A tyrosine on a β-strand, with a phenylalanine and a histidine nearby, marks the site studied here on a PASTA domain-containing protein from Curtobacterium sp. 9128. All structures and outcomes below were computed by structure prediction, and none was confirmed by experiment.

Target sequence: MPVKAARSQAESEFKTVVALAPGTWPDGVPAPVPNDCTVEGRKGVQFTCFVEADAPDDPKRLANDAKKHWTDQGYELTETEKHIDEATGAIYAVVAKADGKPSASMSASKIRAHVYVNSICVPGDPDEYR

Starting binder, a helical minibinder of 93 residues: MTKEEIKEKKEKAEKIKEDVENGKKKVKDLTEEEKDIILFAMFSYQFGDDYVFKSLKDAKLLLYFLLEQVEDEKLKKFMELALKVLEEEIKKQ

This is the structural model for those sequences.
Amino acid sequence: MPVKAARSQAESEFKTVVALAPGTWPDGVPAPVPNDCTVEGRKGVQFTCFVEADAPDDPKRLANDAKKHWTDQGYELTETEKHIDEATGAIYAVVAKADGKPSASMSASKIRAHVYVNSICVPGDPDEYR
Amino acid sequence: MTKEEIKEKKEKAEKIKEDVENGKKKVKDLTEEEKDIILFAMFSYQFGDDYVFKSLKDAKLLLYFLLEQVEDEKLKKFMELALKVLEEEIKKQ
């Protein structure tokens, strides 16, 4: 897959997930960040899409809506519920993976929420895309 | 900060990372400057040179989330180093 196609694929998934919860995420999400990776023993590039938000109203529902979206898209899911301390409470996390698709994930607690999407790794040099 | 200064910090972070991985340094023995360099480089690498985490606790929460899903062993070890640095800094508060 061409480098720009891999970037666009990740951006599309990221925007779709953010759009599931209008008003939760800040406006004007940052551009994807190119990072080093290795593909079949060769230098590669993958793009990170990331956004974070303060205290979602319903962290469990936010995570469950993302889970439903990725289930409907045929992703293989890993879910966790973690308790770090009383101030944070429960952290609901969903990680979605499928061959040839971006890896996508969301976490939500009463403190913070995150969306983290990475493109597939493709042959290329990250410095050409900074 | 200039592009040259950013490059220098990232190169220094790689040397610190190697020294810890090779047992030449312990995390608790890193200087405050070395700890700041590790945190800057790790978060800049993932989220861009302009990224600034909100607090030590928020950065720690983010790393718990990322460490459960990152498969690249080099990146995973860097995040683990950054988490240890965060834990040392939080203990001082």

The binder met the target's strands mainly through its second and third helices and the loop between them. Each design added swaps to the running best and was compared with it. Swapped residues always belong to the binder.

Design 1 was Tyr45Glu+Phe47Tyr+Gly48Ser+Lys54Arg. In helix 2, Tyr45 had hydrogen-bonded to the target's Asp36 backbone, and Phe47 had rested on its Thr48, Phe50 and Tyr116. In the loop, Gly48 had grazed target Val33 and Lys54 had paired with target Asp54. Predicted affinity fell sharply. Ser48 met Val33 and Arg54 kept the salt bridge, but Glu45 found no lasting partner and Tyr47 lost Thr48, suggesting a weaker hold by helix 2.

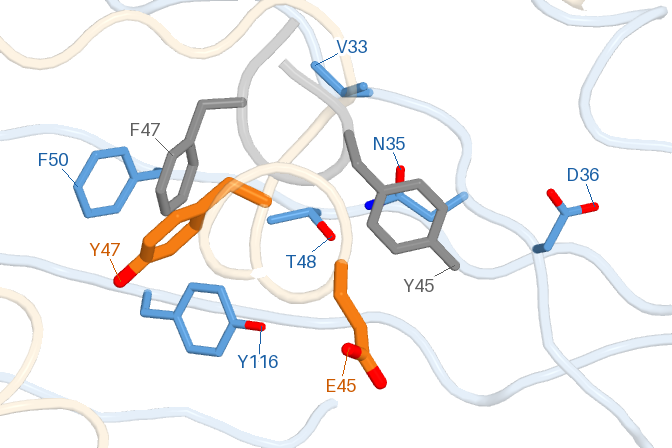
Phe47Tyr and Tyr45Glu near target Asp36, Thr48, Phe50 and Tyr116, with old side chains gray, new ones orange and target residues blue. Dashes in these pictures mark polar contacts in a single prediction; only those that persist from model to model count as bonds in the text.

Design 2, Gly48Gln+Leu62His, changed the loop glycine and a helix 3 leucine that had lain against target Phe50 and His114. It ranked much worse. Gln48 only brushed the target, while His62 kept Phe50 and hydrogen-bonded to His114. Binder Gln46 lost its bond to target Tyr116. A polar ring may suit this aromatic patch less well than leucine.

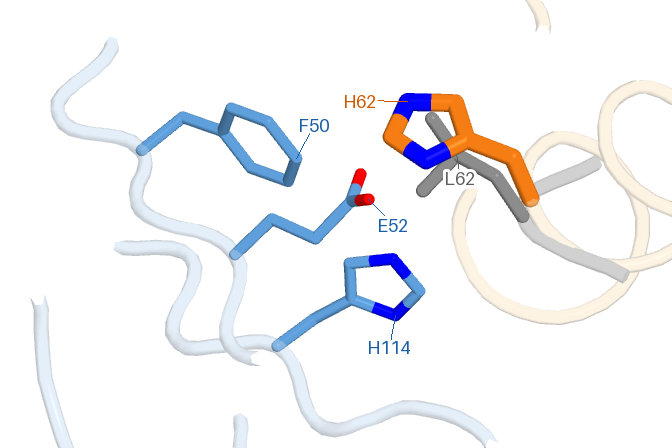
Leu62His beside target Phe50, Glu52 and His114.

Design 3 combined Gln46Thr+Tyr51Arg+Lys54His+Phe65Ser. Gln46 had bonded to target Tyr116, Tyr51 had contacted Phe50 and bonded to Glu52, and Lys54 had paired with Asp54. Phe65, in helix 3, had covered target Ala93, Ser105, Met106, Ser107, His114 and Tyr116. Predicted affinity decreased greatly, and the binder could not be placed reliably. Removing two aromatic rings plausibly cost too much buried surface.

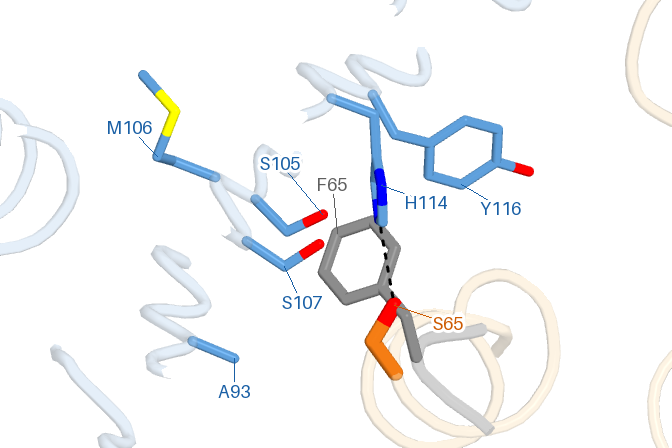
Phe65Ser with target Ala93, Ser105, Met106, Ser107, His114 and Tyr116.

Design 4, Tyr45Ile+Tyr51Asp, replaced the tyrosines that had bonded to the target's Asp36 backbone and Glu52. The pair was computed to be unfavorable. The binder moved, Ile45 made only glancing contacts, and Asp51 held nothing consistently. Aspartate cannot cover target Phe50 as a ring does, and Glu52 may have repelled it.

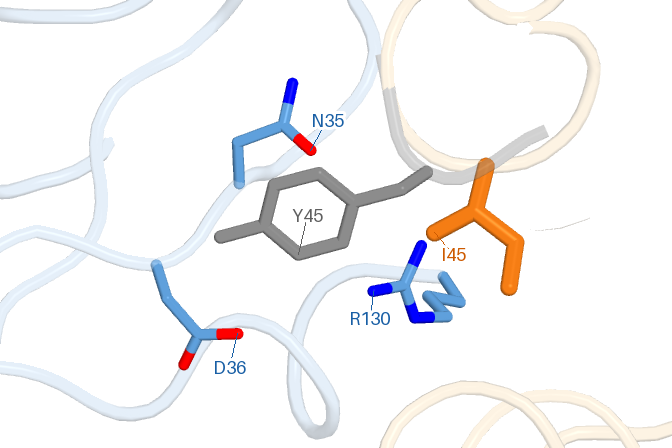
Tyr45Ile near target Asn35, Asp36 and Arg130.

Design 5 was Phe47Tyr+Lys54His, altering the ring on target Thr48, Phe50 and Tyr116 and the lysine paired with target Asp54. It ranked far worse. The binder settled differently, with Tyr47 retaining only Phe50, His54 disengaged, and Tyr51 off target Phe50. As in design 1, the added hydroxyl may have fitted poorly, though it was never tested alone.

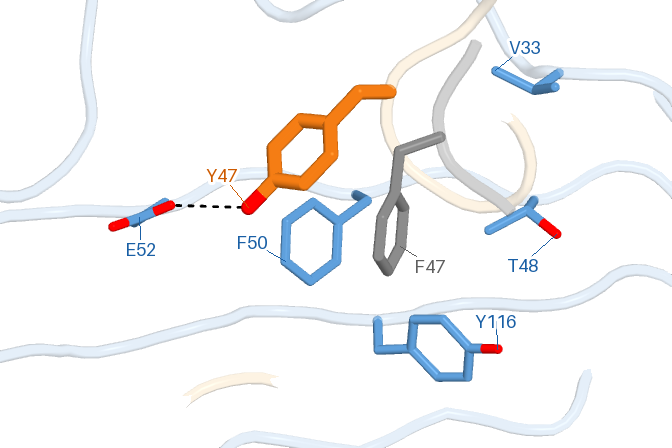
Phe47Tyr with target Thr48, Phe50 and Tyr116.

In design 6, Tyr45His+Phe65Met, the old residues had supplied the bond to target Asp36 and the broad contact from Ala93 to Tyr116. Predicted affinity fell. His45 formed hydrogen bonds with target Asn35, but Met65 lay against Lys82 and Ile91, away from the ring's former partners. The new bonds apparently did not make up for the vacated surface.

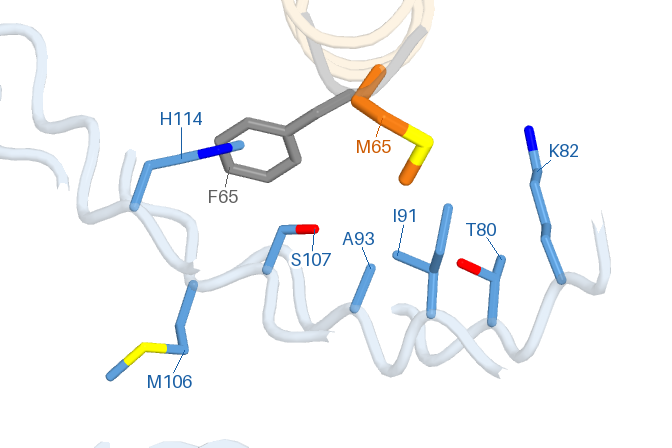
Phe65Met among target Lys82, Ile91, Ala93, Ser107 and His114.

Design 7, Leu61Ile+Glu68Met, lay within helix 3. Leu61 had touched target Ile91, Arg112 and His114, and Glu68 had formed a salt bridge with target Lys82. Predicted affinity rose, and this became the running best, carrying both swaps forward. Ile61 met target Thr88, Ile91 and Ile111, while Met68 lay along Thr80 and Lys82, which binder Tyr64 now also reached. Nonpolar contact may have been worth more than an exposed ion pair, although neither swap was isolated.

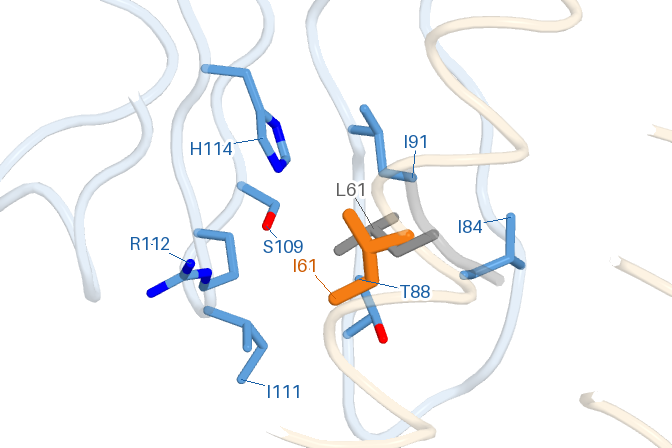
Leu61Ile with target Thr88, Ile91, Ile111, Arg112 and His114.

Design 8 introduced Phe47Asp+Lys54Asn+Lys57Phe+Leu66Trp. Phe47 and Leu66 had both leaned on target Tyr116, Lys54 had paired with Asp54, and Lys57 had lacked a regular partner. The set was computed to be strongly unfavorable. Asp47 left the aromatic patch for target Arg130, and Asn54 made only faint contact. Phe57 reached target Ile111 and Trp66 bonded to Tyr116, but these gains probably could not offset the lost hydrophobic packing.

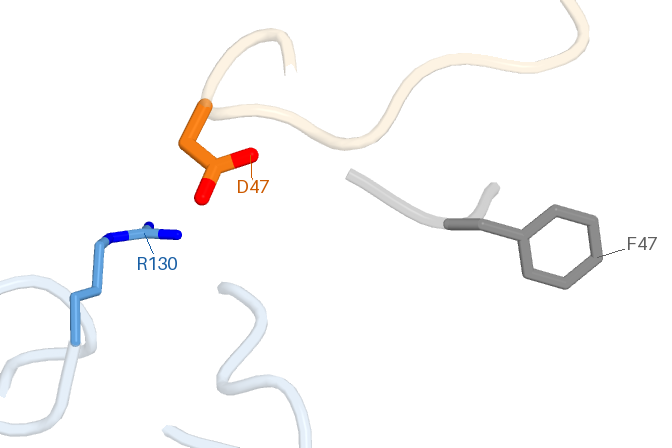
Phe47Asp and target Arg130, with the old binder laid onto the new pose.

Design 9, Gln46Asn+Gln69Asn, shortened two amides. Gln46 had bonded to target Tyr116, and Gln69, in helix 3, had bonded to Ser105 while touching Val95 and Tyr116. Predicted affinity decreased. Both asparagines kept their hydrogen-bond partners, and Asn46 added a backbone bond to target Asn35. However, Asn69 no longer reached Val95 and binder Phe65 lost target Ala93, so slightly thinner packing may have been responsible.

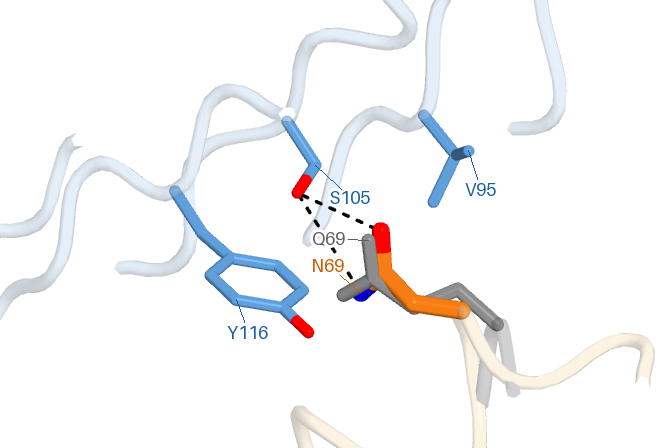
Gln69Asn beside target Val95, Ser105 and Tyr116.

Design 10 made the helix 3 swaps Lys60Glu+Leu66Val, where Lys60 had paired with target Asp85 and Leu66 had touched Tyr116. It ranked worse. Val66 kept its contact, whereas Glu60 lay against target Ile84 with its negative charge near Asp85. Repulsion there was a likely cost, even though binder Lys57 took over the salt bridge.

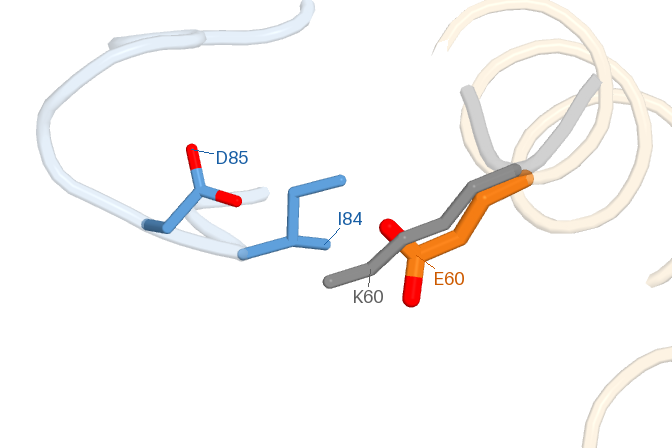
Lys60Glu next to target Ile84 and Asp85.

Design 11 comprised Lys54Arg+Tyr64Phe+Phe65Trp+Gln69Glu. Lys54 had paired with target Asp54, Tyr64 had rested on Lys82 and Ile84, Phe65 had covered the central strands, and Gln69 had bonded to Ser105. Predicted affinity fell steeply. Most contacts survived, but Glu69 lost the hydrogen bond and Trp65 lost target Ala93. A charge against the sheet or an oversized ring could have contributed, but the contacts do not explain so large a fall.

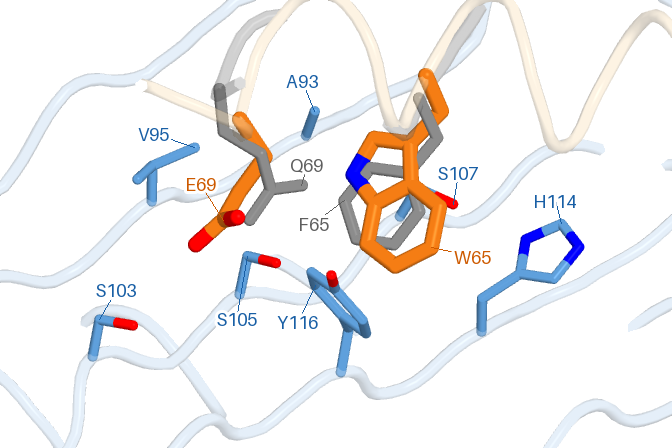
Phe65Trp and Gln69Glu with target Ala93, Val95, Ser105, His114 and Tyr116.

Design 12 was Gln46Arg+Tyr51Gln+Ile61Met+Tyr64Trp. The old residues had engaged, in turn, target Tyr116, Phe50 and Glu52, the patch around Ile91, and Lys82 and Ile84. The combination was computed to be very unfavorable. Arg46 went to target Asn35, Gln51 only skimmed Phe50, Met61 met Ile84 and Thr88, and Trp64 kept just Ile84. Binder Phe65 also lost target Ser105 and Tyr116, suggesting that the center of the interface had loosened.

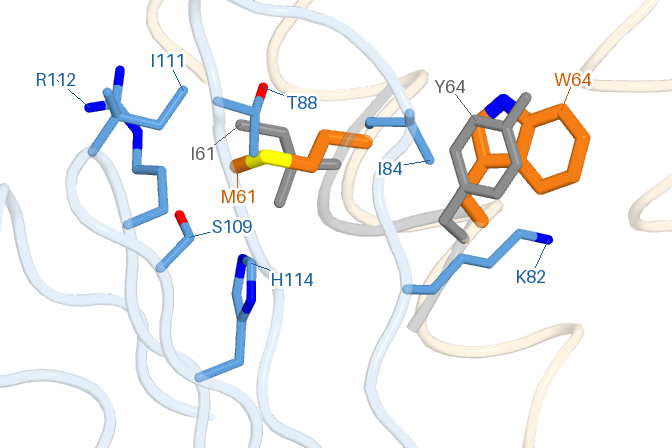
Ile61Met and Tyr64Trp near target Lys82, Ile84, Thr88 and Ile111.

Design 13, Asp58Tyr+Ile61Tyr, changed a helix 3 aspartate that had paired with target Arg112 while lying near Asp54, and the isoleucine on Thr88, Ile91 and Ile111. Predicted affinity decreased. Tyr58 lay against target Ile111 and Arg112, and Tyr61 spread widely, bonding to Ser109 and the Arg112 backbone. The richer contacts do not account for the outcome, though the lost salt bridge or crowding might.

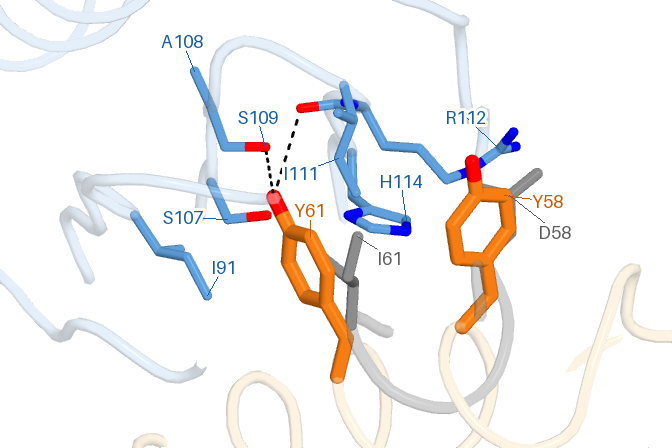
Ile61Tyr and Asp58Tyr with target Ile91, Ser109, Ile111, Arg112 and His114.

Design 14, Leu62Ser+Phe65Leu, shrank the side chains that had covered target Phe50, His114 and the surface beside Tyr116. It ranked far worse. The binder was repositioned, with Ser62 bonding to target Glu52 and Arg112 and Leu65 sliding toward Ile91 and Arg112. Binder Tyr51 lost its packing on Phe50 and Glu52. The smaller residues probably could not hold helix 3 in place.

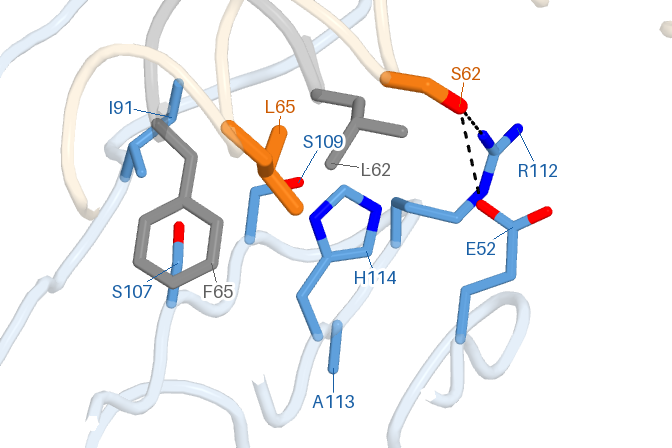
Phe65Leu and Leu62Ser with target Glu52, Ile91, Ser107, Arg112 and His114.

Design 15 was Gln46Asn+Phe47Leu+Asp58Lys+Gln69Asn. The glutamines had bonded to target Tyr116 and Ser105, Phe47 had sat on Thr48, Phe50 and Tyr116, and Asp58 had paired with Arg112. Predicted affinity increased, and all four swaps entered the running best. Asn46 made a backbone hydrogen bond with target Tyr116, Leu47 kept Phe50 and Tyr116, and Asn69 kept Ser105. Lys58 replaced binder Lys54 as the partner of target Asp54, despite lying near Arg112, and binder Lys3 gained a salt bridge with target Asp127. Because the asparagines alone had ranked worse in design 9, the gain appeared to depend on Leu47, Lys58 or both.

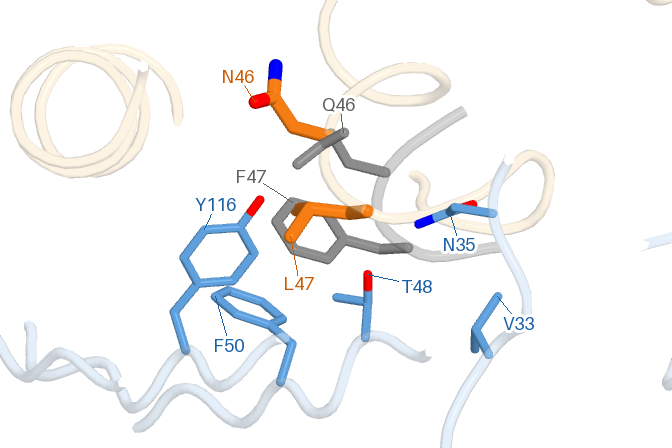
Phe47Leu and Gln46Asn near target Asn35, Thr48, Phe50 and Tyr116.

Design 16, Leu47Glu+Gly48Ala, replaced the leucine on target Phe50 and Tyr116 and the glycine that had brushed Val33 and Asn35. Predicted affinity fell by a wide margin. Neither new residue held a contact, and binder Asn46, Tyr51 and Leu66 lost interactions with the same aromatic pair. As with Asp47, a carboxylate probably could not substitute for a nonpolar side chain, and the loop may also have needed glycine's flexibility.

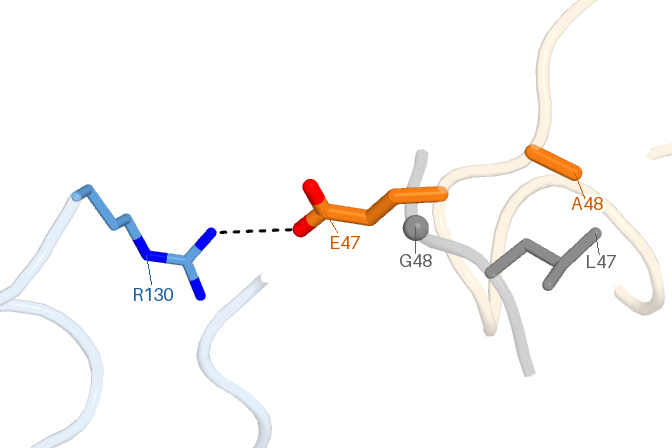
Leu47Glu and Gly48Ala with target Arg130, the old binder laid onto the new pose.

The overall best was design 15, which carried Gln46Asn+Phe47Leu+Asp58Lys+Leu61Ile+Glu68Met+Gln69Asn. It ranked far better than the start, and its interface was predicted with confidence.

Final binder sequence: MTKEEIKEKKEKAEKIKEDVENGKKKVKDLTEEEKDIILFAMFSYNLGDDYVFKSLKKAKILLYFLLMNVEDEKLKKFMELALKVLEEEIKKQ

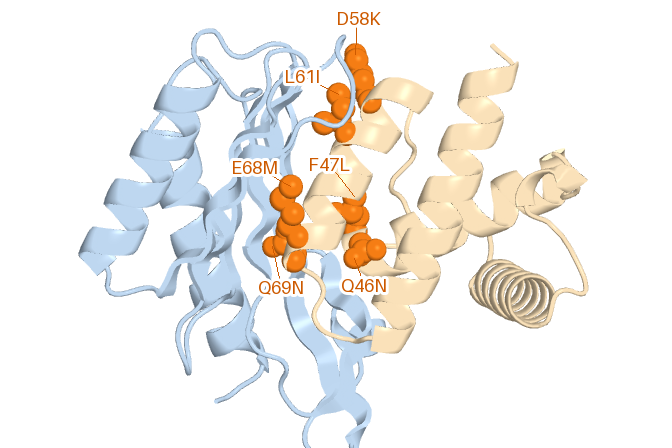
The whole final complex, with the target pale blue, the binder pale orange and side chains that differ from the start as orange spheres.

Since the swaps always came in groups, preferences at single positions remained inferences. The predictions favored nonpolar cover over the target's Phe50, His114 and Tyr116, supplied by binder Leu47, Leu62, Phe65 and Leu66, with Tyr51 adding a ring on Phe50 and a bond to target Glu52. Every design that replaced Tyr51, Leu62 or Phe65 ranked worse. Toward the edge, the predictions favored Ile61 against target Thr88 and Ile111, and Tyr64 and Met68 around target Lys82. Neutral amides at binder positions 46 and 69 suited target Tyr116 and Ser105, while Lys58 and Lys60 complemented target Asp54 and Asp85.

The predictions disfavored acids or tyrosine at binder position 47, polar residues at 62, smaller or larger side chains at 65, and an acid at 60. Designs that replaced Tyr45 or Gly48 also ranked worse. New hydrogen bonds and salt bridges did not rescue the predicted affinity when the central nonpolar packing was disturbed.